Designing a minibinder against a winged helix-turn-helix regulator

A protein surface that mixes charged, polar and oily groups poses a problem of compensation: a binder must displace water from it and offer something suitable in return. The target here was such a protein, a winged helix-turn-helix transcriptional regulator from Pseudomonadota, and the binder was a 64-residue helical miniprotein. All structures and effects on binding described below were inferred by computation, not observed in experiments.

Target sequence: MMSDVRIWLDRLSSLHKSQMRKAACAAGMQLVHLEILQYLSMCNRYSNTAQALGEYLGQTKGSLSQSLAFMEEAGYIERKPDPVDRRYARLFLTKEGKALLKRIDSGKILAPDFPEDDAAVEMIQRLLSDWQSHNGLKSFGQCKSCRFNKTVDGGRSQCMLTGEALSKSDVRKICREHEFSSTASAPLS

Starting binder: QGNMYIIYIALQRLKRKDIKEYKELYKEFKKIRKEFAKNPDDEEIEERERKLLEKIKEALERNQ

Here is the predicted structure of the unmutated complex.
């Protein structure tokens, strides 16, 4: 028998996606295009690649290639060469892409706001983290909870992998290379 | 893909900290870049990048 959590999670997830699809349609695009905008608005500079996007969305490389081409032709994203190896591409939202996402967020009157509750967020994050761990999936967590994030004097953060400073905005972004400090359980932070 | 940026920067940290694993790991990095030039769509390259980054993380942790 399905647990009560699984039943209502399935129903909530289906409803949420339906509302997102309606918002995307009202803006003249498909759900995956809205998901690309949202991911690129949330991800850090280490995670803005087609591979990371595909892993995050659970989409194949070929499926995303067509969607990314559409978004680039429409002027909502742009590609730039990777600073280390110019044969790799990095993805960025354009001004138009940011403005479109902002308009979609402000215009979704058919979708109710989700309740803002720290306890509810923590429960959802814990469930997500446990399922990701069980399936060998990347957490895509925020830098602020990453095992490689070090807080230095003055309250500033630094990534131990890259040595780069992380602003207050940076630590709230999601990262493809995120790992919790312990694999036994996800810390609540 | 994408991992190349973090891999290179993390390798430069190994070099600056004079960590002995740097030379071997940098050789693997160069091999990956060479194979990418031959066959950019090779899925094995992405797995090799992942494994290389894991080794770099381990080396950094052992030395700080």
């Amino acid at each position: 028998m399905m647990s009560d959590v699984r039943i209502w999670l399935d129903r909530l997830s289906s409803l949420h996606k339906s509302q997102m699809r309606k918002a995307a349609c009202a803006a003249g695009m498909q759900l995956v295009h809205l998901e690309i905008l949202q991911y690129l608005s949330m991800c850090n500079r280490y995670s803005n690649t087609a591979q990371a996007l595909g892993e995050y969305l659970g989409q194949t490389k070929g499926s995303l290639s067509q969607s990314l081409a559409f978004m680039e032709e429409a002027g909502y994203i742009e590609r730039k060469p990777d600073p280390v190896d110019r044969r790799y591409a990095r993805l960025f939202l354009t001004k138009e892409g940011k403005a479109l996402l902002k308009r979609i967020d402000s215009g979704k009157i058919l979708a109710p706001d989700f309740p803002e509750d720290d306890a509810a967020v923590e429960m959802i994050q814990r469930l997500l983290s446990d399922w990701q761990s069980h399936n060998g999936l990347k957490s895509f967590g925020q830098c602020k909870s990453c095992r490689f994030n070090k807080t230095v004097d003055g309250g500033r953060s630094q990534c131990m992998l890259t040595g780069e400073a992380l602003s207050k905005s940076d630590v709230r972004k999601i990262c493809r290379e995120h790992e919790f400090s312990s694999t036994a359980s996800a810390p609540l932070s | 893909q994408g991992n190349m940026y973090i891999i290179y920067i993390a390798l430069q940290r190994l070099k600056r900290k004079d960590i002995k694993e740097y030379k071997e790991l940098y050789k693997e990095f160069k091999k990956i870049r060479k194979e990418f030039a031959k066959n950019p769509d090779d899925e094995e390259i992405e797995e090799r990048e992942r494994k290389l980054l894991e080794k770099i993380k381990e080396a950094l942790e052992r030395n700080q």

The model could not place the starting binder on the target with confidence. Each variant was made from the running best, initially this design, and compared with it.

The first variant combined R33Q, in the binder's second helix, with K57L, in its third, and was inferior by the score. Both changes removed a positive charge. With no reliable pose before or after, contacts could not explain the result, and the starting design was retained.

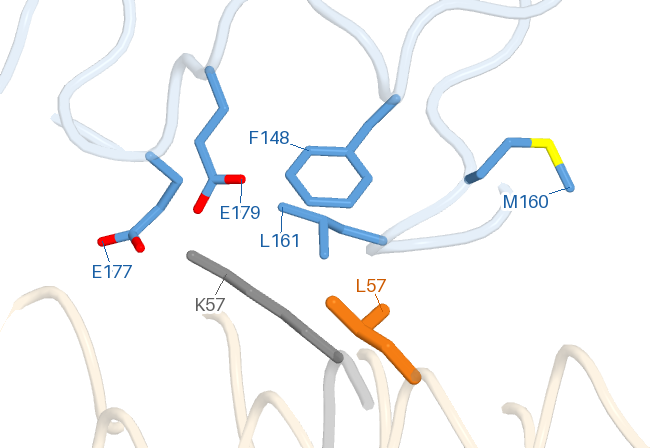
K57L near target Phe148, Leu161 and Glu179, with the old side chain in gray, the new one in orange and target residues in blue. These views use one predicted model apiece and draw its polar contacts as dashes; the description keeps to bonds found in a majority of the models.

The changes I6V and R13F, both in the first helix, were together predicted to boost binding. A credible complex now appeared, with binder Val6 against target Tyr46 and Glu177, and binder Phe13 lying on target Met160, Thr162 and Gly163. A flat ring plausibly suited that stretch because glycine leaves the backbone exposed, although the credit could not be divided between the changes. This variant became the running best.

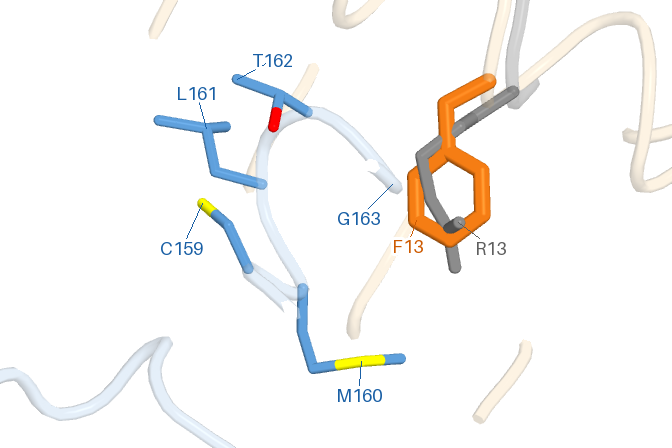
R13F beside the target segment from Cys159 to Gly163.

On its own, R33Q left the score about level. Binder Arg33 had only grazed target Val84 and Arg87, whereas glutamine formed a hydrogen bond to the backbone of Val84. Binder Ile9 also moved its packing from target Glu164 to Tyr46. The new bond may merely have replaced one with water, and Arg33 stayed.

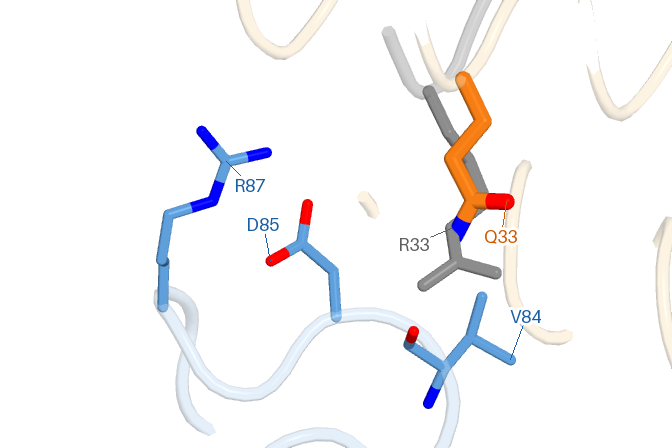
R33Q with target Val84, Asp85 and Arg87.

K57R, in the third helix, made the design less likely to bind, by the model. Binder Lys57 had packed against target Phe148 and Leu161 while forming a salt bridge with Glu179; with arginine, the pose became uncertain. Since the charge was conserved, the slender shape of lysine probably mattered, its hydrocarbon stem serving the oily residues and its tip the acid. Lysine was kept.

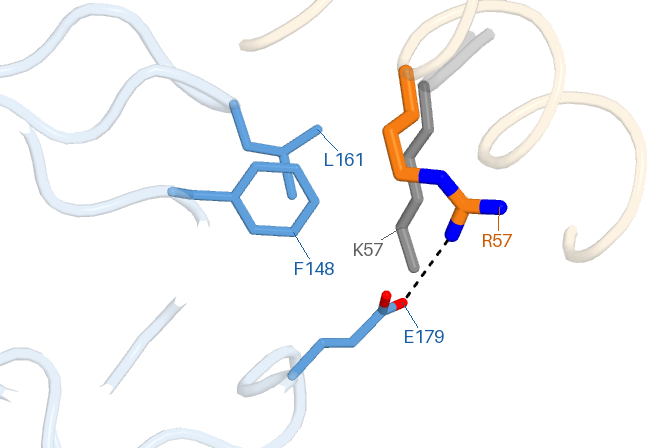
K57R among target Phe148, Leu161 and Glu179.

The calculation disfavored Q1L, at the binder's amino terminus. The backbone of Gln1 had formed a hydrogen bond with target Gln51, while leucine rested against target Tyr88 instead. That nonpolar contact apparently did not repay the rearrangement, and the change was dropped.

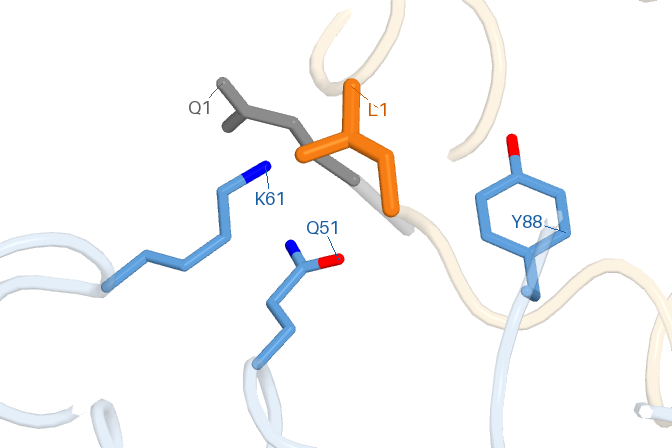
Q1L with target Gln51, Lys61 and Tyr88.

F13E was expected to hurt severely. The ring of binder Phe13 had covered target Met160, Thr162 and Gly163, and with glutamate the model no longer found a dependable pose. A carboxylate is costly to strip of water, and this uncharged patch probably offered little in return. Phe13 remained.

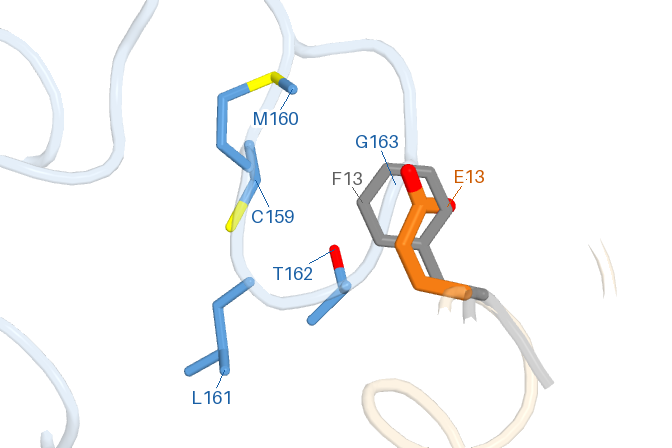
F13E, laid onto the earlier design's pose, beside target Cys159 to Gly163.

Lengthening a side chain in the binder's amino-terminal loop by N3Q was predicted to diminish binding. Asn3 had made only glancing contact with target Glu177, yet the glutamine variant could not be placed confidently. So faint a contact did not explain the loss, and the running best stood.

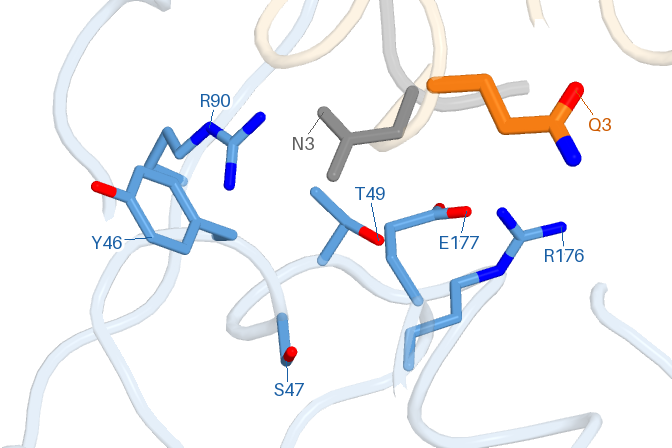
N3Q near target Tyr46, Arg90, Arg176 and Glu177.

The variant carrying I9H, in the first helix, was superior by the score. Histidine packed against target Thr162 and Glu164, as isoleucine had, but a polar ring may be a better neighbor for a hydroxyl and a carboxylate. Nearby, binder Tyr5 gained a hydrogen bond to target Glu164, and binder Val6 reached target Leu161. His9 was carried forward.

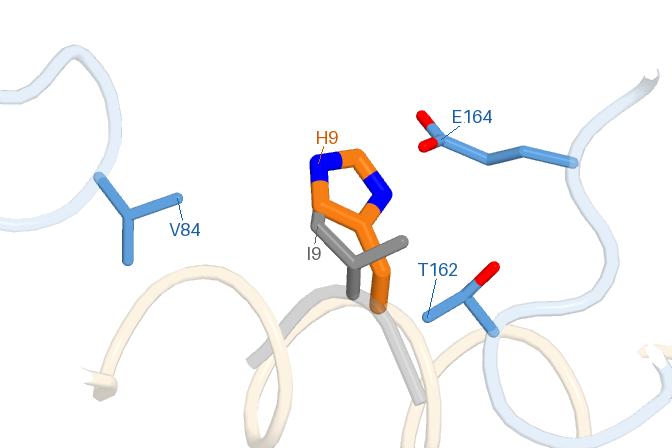
I9H with target Val84, Thr162 and Glu164.

One residue along, A10W was strongly disfavored by the calculation. The methyl group of binder Ala10 had sat against target Leu161, and tryptophan left the complex without a trustworthy pose. The helix presumably approached too closely here to admit an indole ring, so alanine was retained.

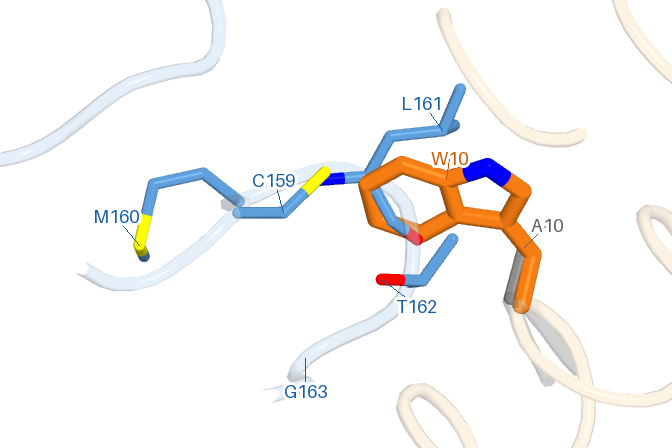
A10W, laid onto the earlier design's pose, beside target Leu161 and its neighbors.

Pairing N3Q with F13M was expected to hurt. Binder Asn3, by now hydrogen-bonded to target Glu177, gave way to a glutamine lying against target Arg176, and the backbone of binder Gly2 bonded to target Arg90. Met13 touched the same target residues as Phe13. Because N3Q had already fared poorly alone, the loss could not be pinned on methionine. Neither change was kept.

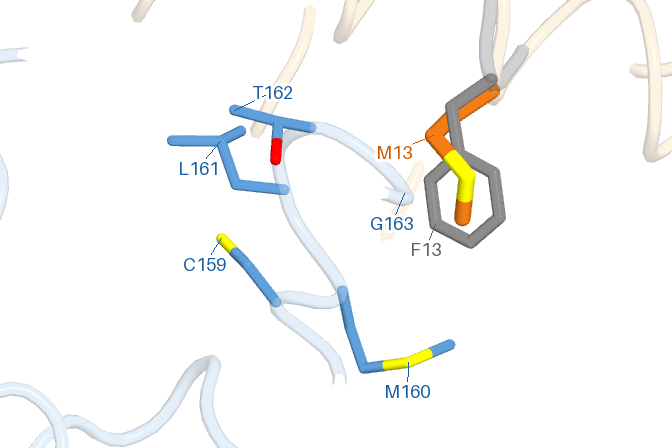
F13M against target Met160, Thr162 and Gly163.

With E61D, near the end of the third helix, the design was more likely to bind, by the model. Both acids formed a salt bridge with target Arg147, and binder Tyr5 gained packing against target Glu164. The shorter aspartate may have held the same charge pair with less loss of flexibility, though the contacts alone did not settle this. Asp61 entered the running best.

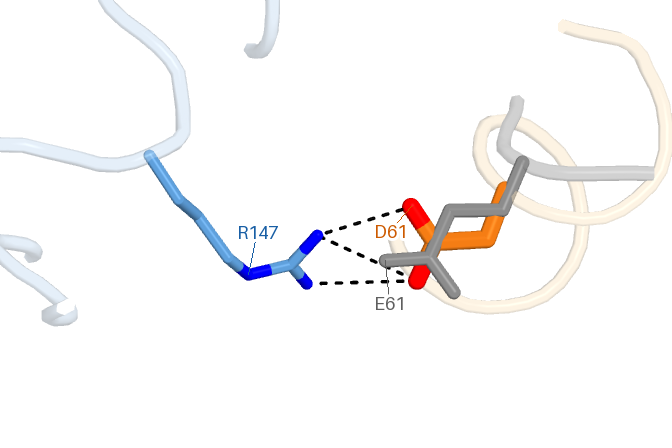
E61D with target Arg147.

The combination of N3R and A37H, the latter in the second helix, was favored by the calculation. Binder Asn3 had been bonding to target Arg90 and the backbone of Tyr46. Arginine instead packed against target Arg176 and Glu177, forming a salt bridge with the acid despite the like charge nearby. Binder Ala37 had scarcely reached target Arg87, whereas histidine packed against Asp85 and Arg87, bonding to the former through its side chain and to the latter through its backbone.

The surrounding contacts shifted too. Binder Tyr5 left target Glu164 and met Arg45, and binder Val6 lost target Leu161. Binder Leu53 reached target Glu177, and the backbone of binder Gln1 bonded to target Tyr88. Either change could have driven the gain, and both were carried forward.

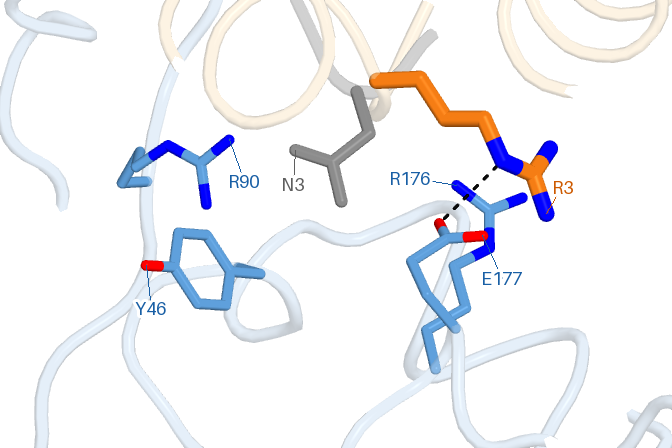
N3R among target Tyr46, Arg90, Arg176 and Glu177.

Y8P, within the first helix, was predicted to diminish binding. Binder Tyr8 had rested on target Val84, while proline touched Asp85 and Tyr88. Binder Gln1 lost its hold on target Tyr88, binder Arg3 lost its packing on target Glu177, and binder Arg33 came close to the like charge of target Arg87. Proline cannot donate a helical hydrogen bond and may have distorted this end of the binder. Tyr8 stayed.

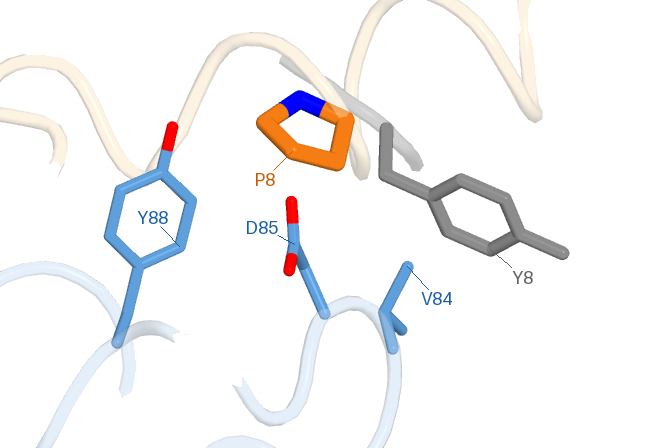
Y8P with target Val84, Asp85 and Tyr88.

The calculation was essentially indifferent to Q1E. Glutamate still packed against target Tyr88 but lacked the backbone hydrogen bond that glutamine had made, while binder Arg16 gained a bond to the backbone of target Gly163. These effects may have canceled, and the running best was unchanged.

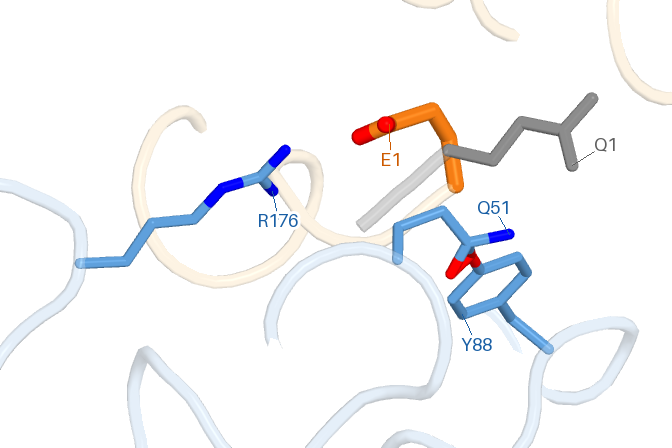
Q1E near target Gln51, Tyr88 and Arg176.

F13H was expected neither to help nor to hurt. Histidine preserved the packing on target Met160, Thr162 and Gly163 and added hydrogen bonds to the backbones of Met160, Leu161 and Gly163. Binder Arg16 also bonded to the backbone of target Thr162. A flat ring thus seemed sufficient, with the added bonds perhaps only repaying the burial of polar atoms. Phe13 was kept.

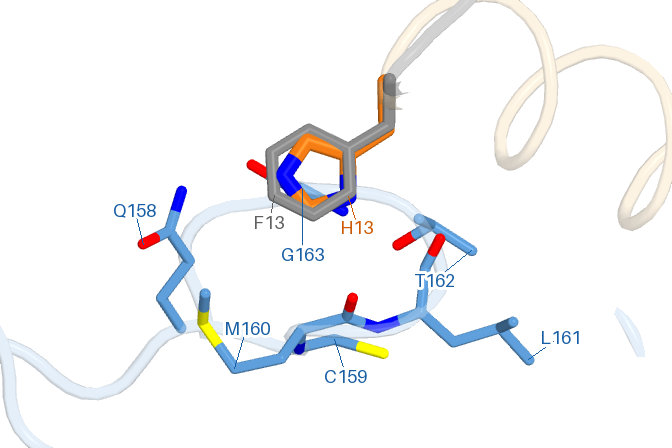
F13H beside the target segment from Gln158 to Gly163.

Removing the terminal side chain by Q1G was predicted to boost binding. Glycine gave up the packing of glutamine against target Tyr88 but kept the backbone hydrogen bond. Binder Met4 gained contact with target Val84, and binder Asp41 formed a salt bridge with target Lys61. As neither leucine nor glutamate had helped here, a side chain was probably dispensable, and its absence may have let the binder settle. Gly1 was adopted.

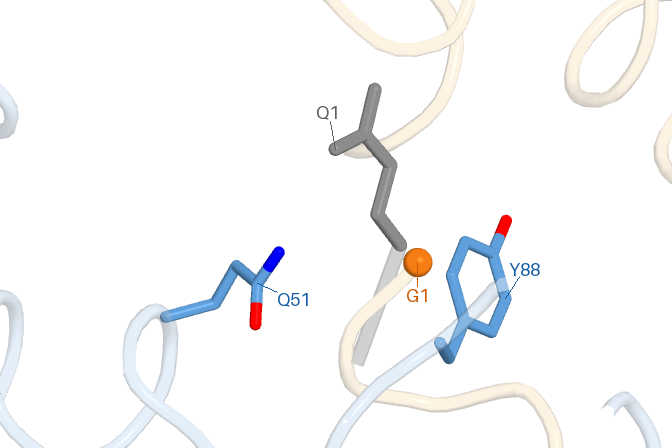
Q1G with target Gln51 and Tyr88.

This variant was the best overall. Carrying Q1G, N3R, I6V, I9H, R13F, A37H and E61D, it was far superior to the start by the score, and its interface was predicted with confidence.

Final binder: GGRMYVIYHALQFLKRKDIKEYKELYKEFKKIRKEFHKNPDDEEIEERERKLLEKIKEALDRNQ

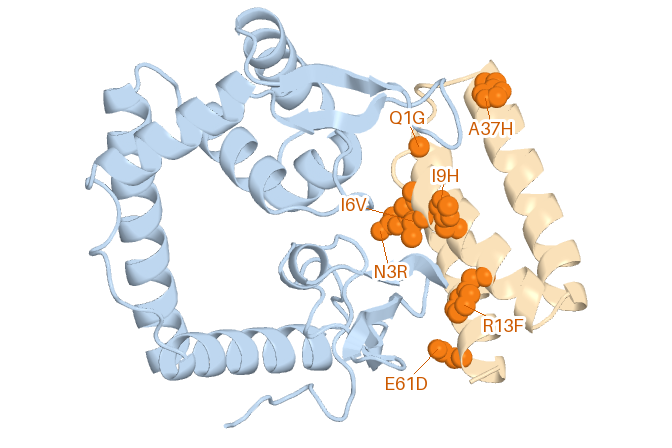
The whole final complex, with the target in pale blue, the binder in pale orange and side chains that differ from the start as orange spheres.

The predictions favored a binder that fitted closely around the target segment from Met160 to Glu164. They called for a flat ring, phenylalanine or histidine, at binder position 13, a small side chain at 10 against target Leu161, and histidine over isoleucine at 9. In the final model, binder Leu53 and Leu60 also enclosed Leu161, Tyr5 and Val6 covered target Tyr46, and Met4 and Tyr8 lay on target Val84.

Around this packing, the calculation favored lysine at binder position 57 for target Glu179, aspartate at 61 for target Arg147, and glycine at the amino terminus beside target Tyr88. Binder Arg3 facing target Glu177 and binder His37 facing target Asp85 were supported only as a pair. The predictions argued against an acid at binder position 13, bulk at 10, proline at 8 and leucine at 1, and even against the conservative replacements of arginine at 57 and glutamine at 3.